A lone methionine sits on a helix among arginines, asparagines and a glutamate, a greasy spot in a largely polar site. It belongs to our target, a DNA binding HTH domain-containing protein from Alphaproteobacteria.

Target sequence: MPEQQALTPSNTGLPPSSATSQTVEALRRILVGHTIADVERHLILDTLTYCLGNRTHAARILGISIRTLRNKLNEYMEAGFPVPEPGQKPALAA

The binder is an antibody Fv, which starts as: VH: QVQLVQSGAEVKKPGASVKVSCKASGYTFTFYAIHWVRQAPGQGLEWMGYITPANGYTKYNEKFKGKATMTSDTSASTAYMELSSLRSDDTAVYYCARLGFMTDETEAYWGQGTTVTVSS VL: DIVMTQSPSTLSASVGDRVTITCKASQSIYDELAWYQQKPGKAPKLLISDASTLLSGVPSRFSGSGSGTEFTLTISSLQPDDFATYFCQQYDTTPWTFGQGTKLEIK

Predicted structure:
Amino acid sequence: MPEQQALTPSNTGLPPSSATSQTVEALRRILVGHTIADVERHLILDTLTYCLGNRTHAARILGISIRTLRNKLNEYMEAGFPVPEPGQKPALAA
Amino acid sequence: QVQLVQSGAEVKKPGASVKVSCKASGYTFTFYAIHWVRQAPGQGLEWMGYITPANGYTKYNEKFKGKATMTSDTSASTAYMELSSLRSDDTAVYYCARLGFMTDETEAYWGQGTTVTVSS
Amino acid sequence: DIVMTQSPSTLSASVGDRVTITCKASQSIYDELAWYQQKPGKAPKLLISDASTLLSGVPSRFSGSGSGTEFTLTISSLQPDDFATYFCQQYDTTPWTFGQGTKLEIK
Repeated sequence: MPEQQALTPSNTGLPPSSATSQTVEALRRILVGHTIADVERHLILDTLTYCLGNRTHAARILGISIRTLRNKLNEYMEAGFPVPEPGQKPALAA
Repeated sequence: QVQLVQSGAEVKKPGASVKVSCKASGYTFTFYAIHWVRQAPGQGLEWMGYITPANGYTKYNEKFKGKATMTSDTSASTAYMELSSLRSDDTAVYYCARLGFMTDETEAYWGQGTTVTVSS
Repeated sequence: DIVMTQSPSTLSASVGDRVTITCKASQSIYDELAWYQQKPGKAPKLLISDASTLLSGVPSRFSGSGSGTEFTLTISSLQPDDFATYFCQQYDTTPWTFGQGTKLEIK
């Protein structure tokens, strides 16, 4: 089992800006093999949870229009995914 | 042709329960949520919540939690709403609806309504 | 809950008239507003979504406008089939809420 070295990715010895770039690159590689739709849904819903249901704030963070965000949230609702709303508690449990 | 056909009118006494059905046809039942909306005399329309038949997820208007229970039977393409502990102010027409509000695919389909009358 | 206030409650008009119905939301709902027509004993019929988008098959004499908190439904030349009750509905935030309706009657 030679893979145990992969457990310390944060200790690269690179400059802080290079480490930030390598961290983002590593995160993008983890996404390989996932559908765009699944990644997008999780990102949108997680961002909305971070914003406590504030759709204007979430759209700004995501770099999309409020109308685009609303259309995607409606699609998720129709498919049976819970959608955070303003004033709702972040849902580890709810 | 999308169609939602609801069960017939009901007359009930206070304290009873009623289960309204909504049979869907003309589309894949598990692809869309079913909403329930009531219309009491003189009060307009009230959104009660929805169920997503694909996984049974429900969202209720807080006003109707404990009063309404939404279920579905995917093998029968039918959504249900049960009202418990009926009171006279539960007298209303109850609609099921498929309501999708998307920019380029907005469509709305309503059942014909089910009148529930609660009287002593 | 977002309160939708509709005015007027009753509107009397003649065939050929231009009529305007207004709807005010208690907080911004952006453009997430629908207009419905309902005739006695019938389910509501969706006319307009996203404040201004006419549904397929809805006559072009119907139009909607507004954003934020104030919205209007306009019928440019009233026809006999248009005498009905009209509701606005917001779908920005659950619970979804409706205006109390505007009954459009023949003068």

Every structure and binding effect here is computed, and none is measured. Binder residues are marked VH or VL, and numbering runs sequentially along each chain. Each mutant is built on the best design so far, the incumbent, and compared with it.

The first mutant changes VL Tyr30 to Pro and VL Asp50 to Arg. The tyrosine hydrogen bonds to target Thr56, and the aspartate forms a salt bridge with target Arg67. Computed binding goes down, and the mutant has no reliable pose to inspect. An arginine facing another arginine probably repels it, while proline gives up the tyrosine's hydroxyl.

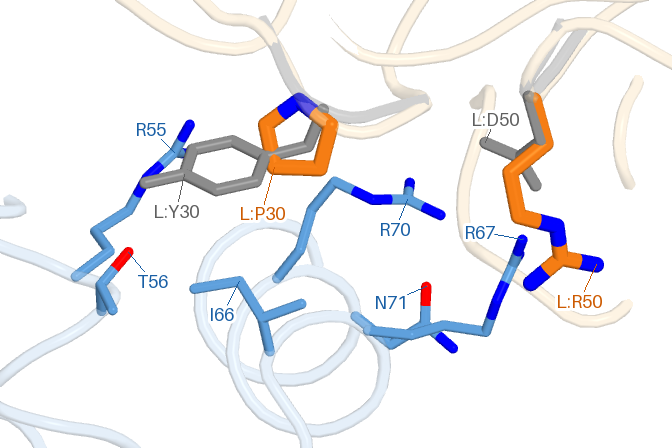
VL Tyr30 to Pro and VL Asp50 to Arg, with old side chains in gray, new ones in orange, and target residues including Thr56, Arg67 and Arg70 in blue. In every panel, a dashed line is a polar contact in that particular model; the text counts only contacts that most of the models share.

Next come VH Tyr57 to Phe, at a ring resting on target Pro82, and VL Asp50 to Gly, again opposite target Arg67. The pair is predicted to impair binding, and its placement is uncertain. Phenylalanine keeps the ring, so the missing charge is the more natural suspect.

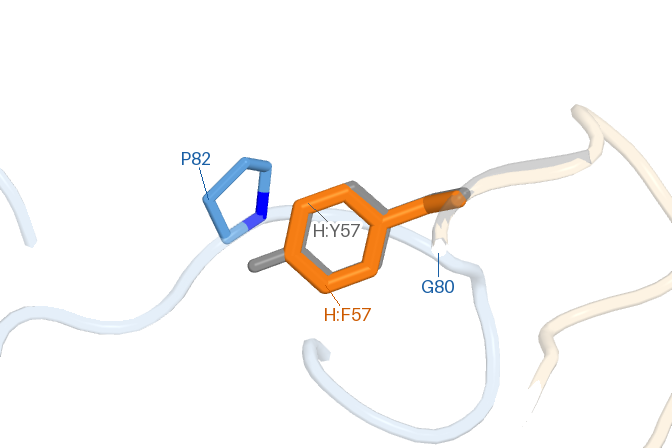
VH Tyr57 to Phe, with target Gly80 and Pro82.

VH Phe101 to Thr is paired with VL Tyr30 to Asn. The phenylalanine's backbone hydrogen bonds to target Asn74, and the tyrosine bonds to target Thr56. This mutant comes out behind in the prediction, with no trustworthy geometry. Trading large rings for small polar groups may leave these loops less well supported.

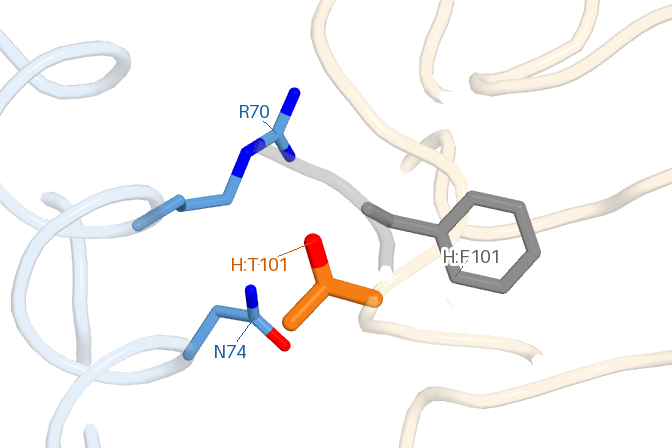
VH Phe101 to Thr, with target Arg70 and Asn74.

Another mutant takes VH Lys59 to His and VL Tyr91 to Thr. The lysine only grazes target Glu85 and Gln88, and the tyrosine has no consistent target contact. The modelled interface deteriorates and the pose becomes doubtful. Such faint contacts do not explain the loss.

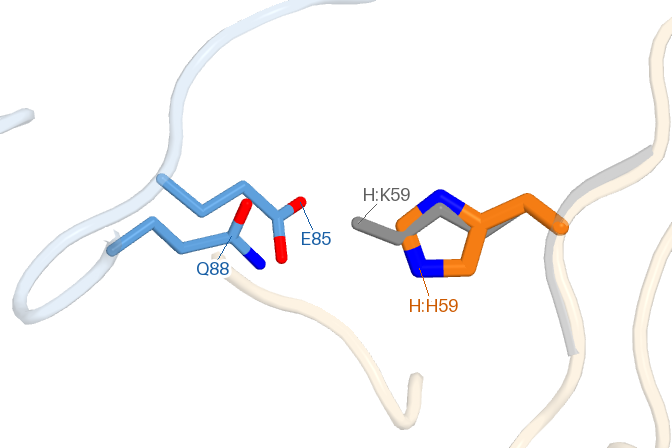
VH Lys59 to His, with target Glu85 and Gln88.

VH Phe101 to Asn revisits the residue whose backbone bonds to target Asn74, alongside VL Asp92 to Tyr, where the aspartate brushes target Arg55. Together they are predicted to diminish binding, and no dependable pose emerges. Both mutants lacking VH Phe101 fall behind, hinting that its ring matters, though each carries a second substitution.

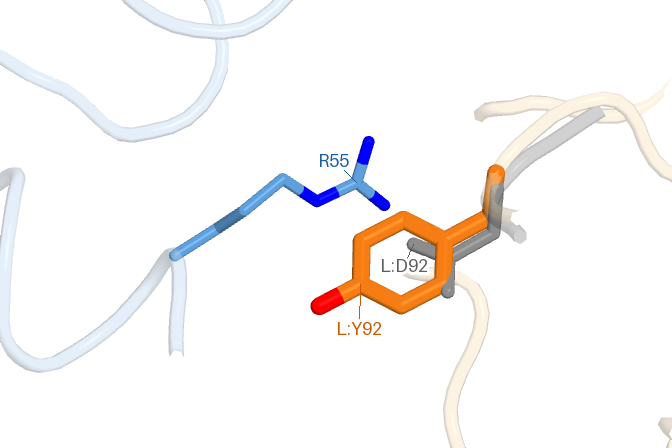
VL Asp92 to Tyr, with target Arg55.

VH Ala33 to Arg and VL Thr94 to His both face glutamates. The alanine's backbone bonds to target Glu78, while the threonine lies against target Glu85 and bonds to it through backbone and side chain. Computed binding goes down, leaving the new contacts unresolved. Arginine sounds attractive near an acid, but a close backbone approach may leave no room for larger side chains.

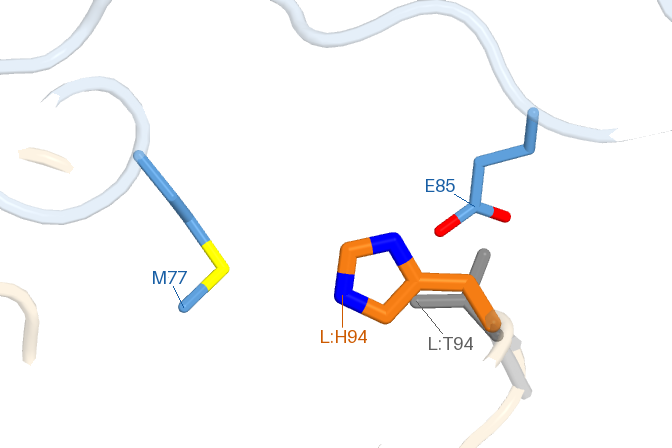
VL Thr94 to His, with target Met77 and Glu85.

VH Tyr50 to Trp alters a ring lying on the site's methionine, target Met77, and VH Tyr57 to Phe alters the one on target Pro82. The modelled interface deteriorates, with no settled pose. Tryptophan may be too bulky, or a lost hydroxyl may matter. VH Phe57 has now appeared in two losing pairs, so it cannot be assumed harmless.

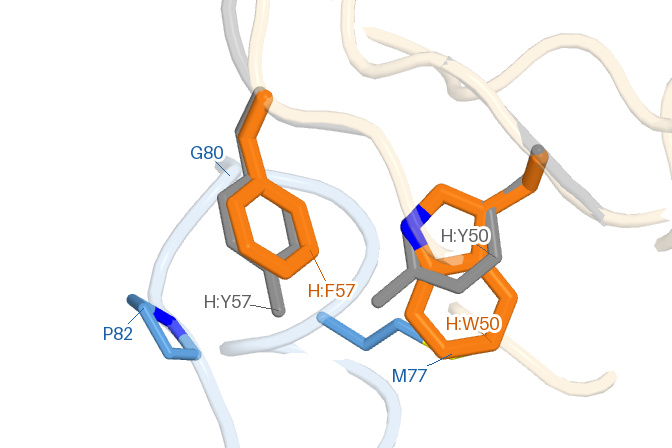
VH Tyr50 to Trp and VH Tyr57 to Phe, with target Met77, Gly80 and Pro82.

The next mutant combines VH Thr52 to Ala with VL Asp92 to Tyr. The threonine sits against target Gly80, and the aspartate just reaches target Arg55. It comes out far ahead in the prediction and becomes the incumbent.

VL Tyr92 rests on target Pro86 and makes a backbone hydrogen bond to target Arg55, while VH Ala52 skims target Met77 through Gly80. Elsewhere, VH Ala33 gains packing against target Glu78, VH Asn55 does so against target Gly80, and VL Thr93 bonds to target Glu85. Aromatic rings suit proline, and the smaller alanine may let its neighbors settle closer. The same tyrosine lost when paired with VH Asn101, so the credit here goes to the combination.

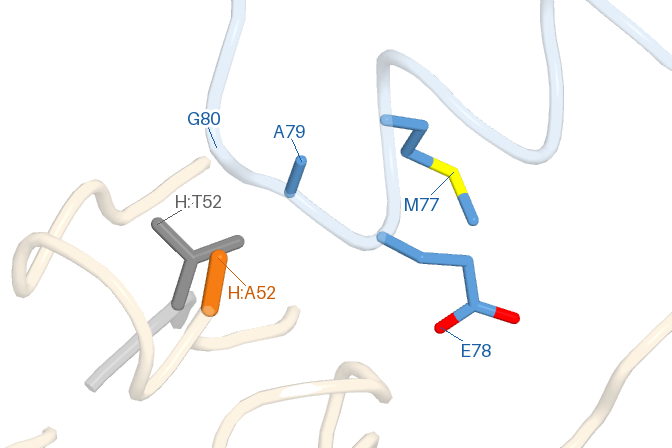
VH Thr52 to Ala, with target Met77, Glu78, Ala79 and Gly80.

On this background come VH Met102 to Leu and VL Thr93 to Arg. The methionine lies along target Asn71 and Asn74, and the threonine bonds to target Glu85. Predicted binding is essentially unchanged, so the incumbent stays. Leucine keeps only the contact with target Asn74, and arginine leans on target Glu85 without the hydrogen bond. The changes may each be neutral, or they may cancel.

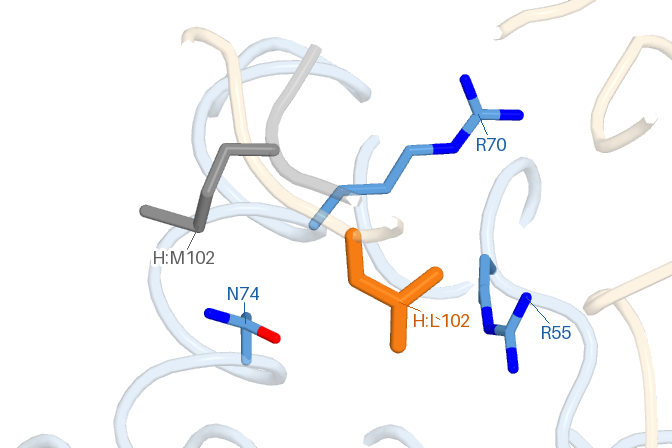
VH Met102 to Leu, with target Arg55, Arg70 and Asn74.

VL Thr93 to Arg, opposite target Glu85, is then paired with VH Gly100 to Thr, where the glycine hardly reaches target Glu78. Computed binding goes up, and both substitutions are kept. VH Thr100 nestles against target Glu78 and hydrogen bonds to it, while VL Arg93 lies across target Glu85 and Pro86. A hydroxyl offered to a carboxylate is a plausible source of the gain, although the threonine is not tested alone.

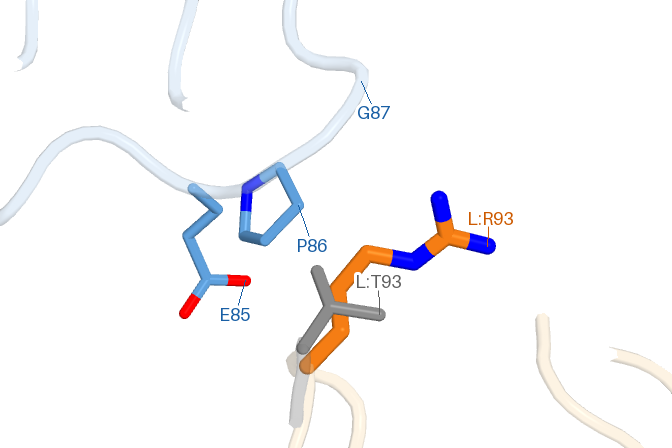
VL Thr93 to Arg, with target Glu85, Pro86 and Gly87.

VH Phe31 to Lys arrives with VH Thr103 to Val. The phenylalanine grazes target Glu78, and the threonine bonds to target Asn71 through both backbone and side chain. The modelled interface improves, making this the incumbent. Valine keeps the backbone bond and presses against target Arg67 and Asn71, lysine stays marginal to target Glu78, and VL Arg93 slips off target Pro86. Nonpolar packing may be worth more here than the hydroxyl, and lysine may add a loose attraction to the glutamate.

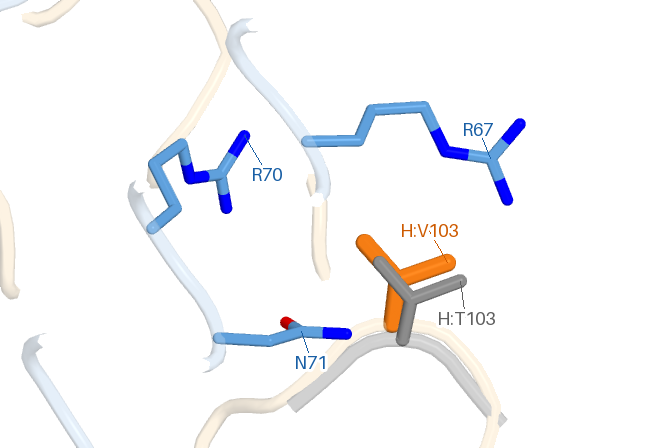
VH Thr103 to Val, with target Arg67, Arg70 and Asn71.

Now take VH Met102 to Gln and VL Glu32 to Trp. The methionine contacts target Asn71 and Asn74, while the glutamate forms salt bridges with target Arg55 and Arg70. The mutant is predicted to diminish binding. Glutamine keeps the packing and adds a bond to the backbone of target Asn71, and VL Arg93 regains target Pro86. Tryptophan still touches target Arg70, but the salt bridges vanish, as does the bond from VL Tyr92 to target Arg55. Losing the acid probably outweighs the gains.

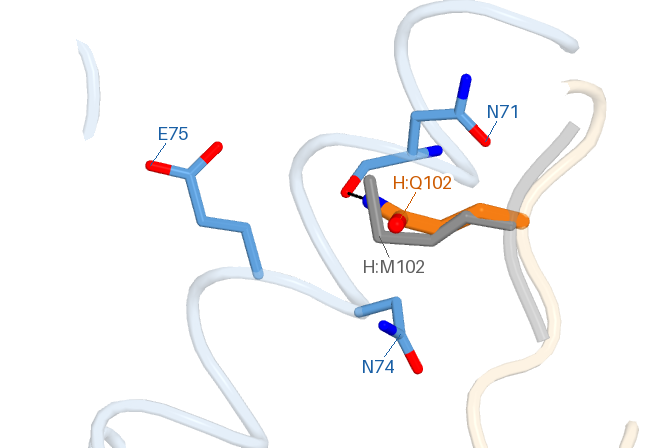
VH Met102 to Gln, with target Asn71, Asn74 and Glu75.

VH Ala54 to Trp enlarges a residue lying against target Ala79. Its partner, VL Trp96 to Leu, changes a ring that touches target Met77 in the starting design but has no stable target contact in the incumbent. Computed binding goes down sharply, and the complex cannot be placed reliably. The new tryptophan may crowd the end of the target helix, or the old one may support the Fv's own structure.

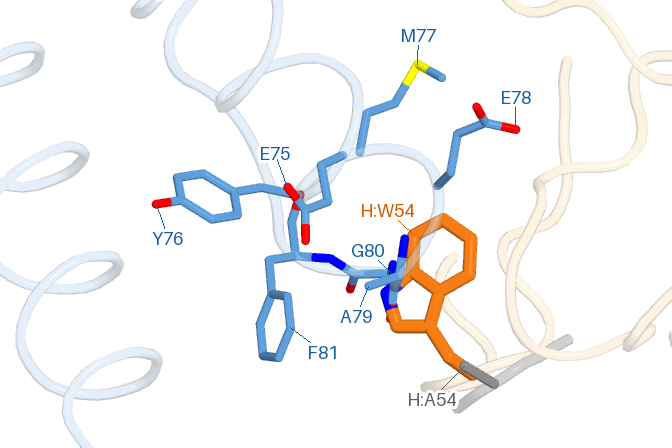
VH Ala54 to Trp, with target Glu78, Ala79, Gly80 and their neighbors.

VL Asp31 to Asn and VL Tyr92 to Phe follow. The aspartate pairs with target Arg70, and the tyrosine engages target Arg55 and Pro86. The prediction comes out about level, and neither is adopted. Asparagine only brushes target Arg70, while phenylalanine keeps the backbone bond and proline contact and adds packing against target Arg55. The hydroxyl looks dispensable, and the added packing may offset the lost salt bridge.

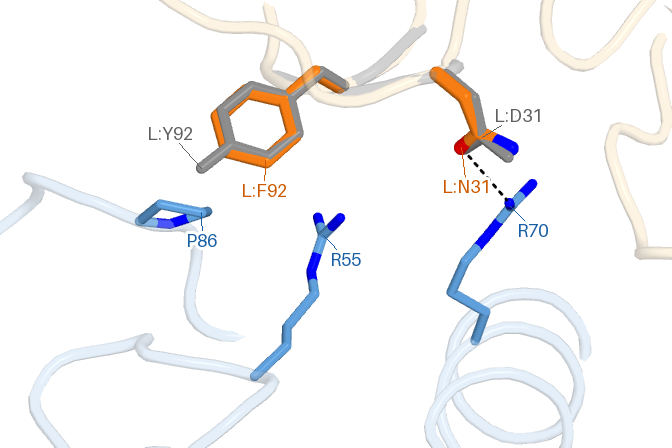
VL Asp31 to Asn and VL Tyr92 to Phe, with target Arg55, Arg70 and Pro86.

VH Met102 to Asp is combined with VL Asp50 to Phe. The methionine rests on target Asn71 and Asn74, and the aspartate now forms its salt bridge with target Arg70. This pair is predicted to impair binding severely, and it yields no credible pose. A short charged group probably cannot replace methionine's packing, and phenylalanine cannot balance an arginine's charge.

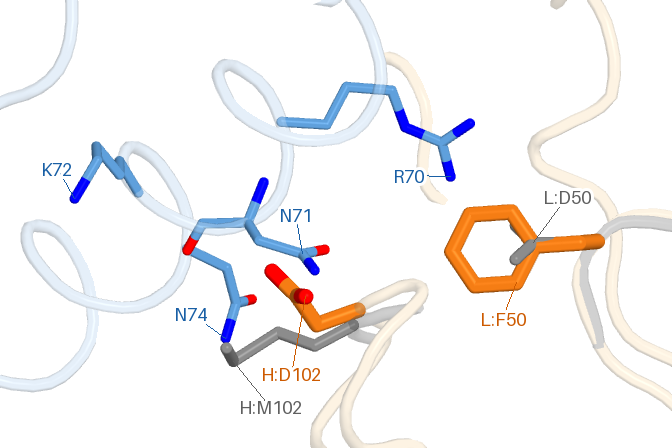
VH Met102 to Asp and VL Asp50 to Phe, with target Arg70, Asn71 and Asn74.

The best design overall therefore carries VH Phe31 to Lys, Thr52 to Ala, Gly100 to Thr and Thr103 to Val, plus VL Asp92 to Tyr and Thr93 to Arg. It comes out far ahead of the start in the prediction, with a confidently modelled interface.

Its sequence: VH: QVQLVQSGAEVKKPGASVKVSCKASGYTFTKYAIHWVRQAPGQGLEWMGYIAPANGYTKYNEKFKGKATMTSDTSASTAYMELSSLRSDDTAVYYCARLTFMVDETEAYWGQGTTVTVSS VL: DIVMTQSPSTLSASVGDRVTITCKASQSIYDELAWYQQKPGKAPKLLISDASTLLSGVPSRFSGSGSGTEFTLTISSLQPDDFATYFCQQYYRTPWTFGQGTKLEIK

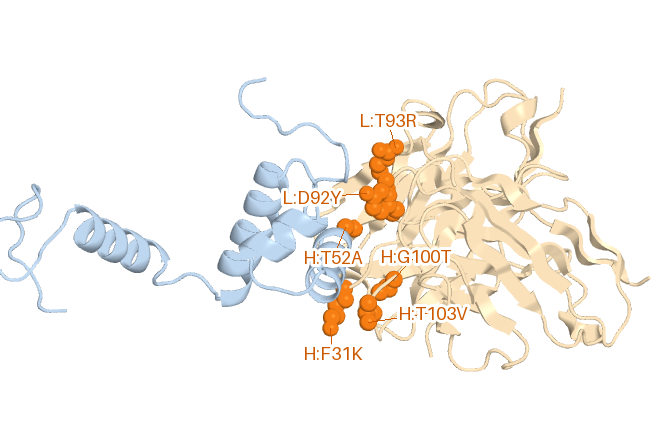
The whole final complex, with the target in pale blue, the binder in pale orange, and side chains that differ from the start as orange spheres.

So what does this target want? The predictions favor acids facing its arginines, with VL Asp31, Glu32 and Asp50 gathered around target Arg70 and VL Glu32 also reaching target Arg55. Of these, VL Asp31 looks the most negotiable. They favor rings on its nonpolar spots: VH Tyr50 on target Met77, VH Tyr57 on target Pro82, and tyrosine or phenylalanine at VL 92 on target Pro86. Target Glu85 is held by VL Thr94, VL Arg93 and a salt bridge from VH Lys59.

Along the helix, the favored pattern is small residues at VH 33, 52 and 54, a hydroxyl at VH 100 for target Glu78, and nonpolar side chains at VH 102 and 103 against target Arg67, Asn71 and Asn74. Because the substitutions come in pairs, each single-position lesson is an inference. Still, the predictions argue against removing the acids at VL 32 and 50, adding bulk where the fit is already close, or stripping out aromatics such as VH Phe101, VL Tyr91 and VL Trp96 just because their rings seem idle.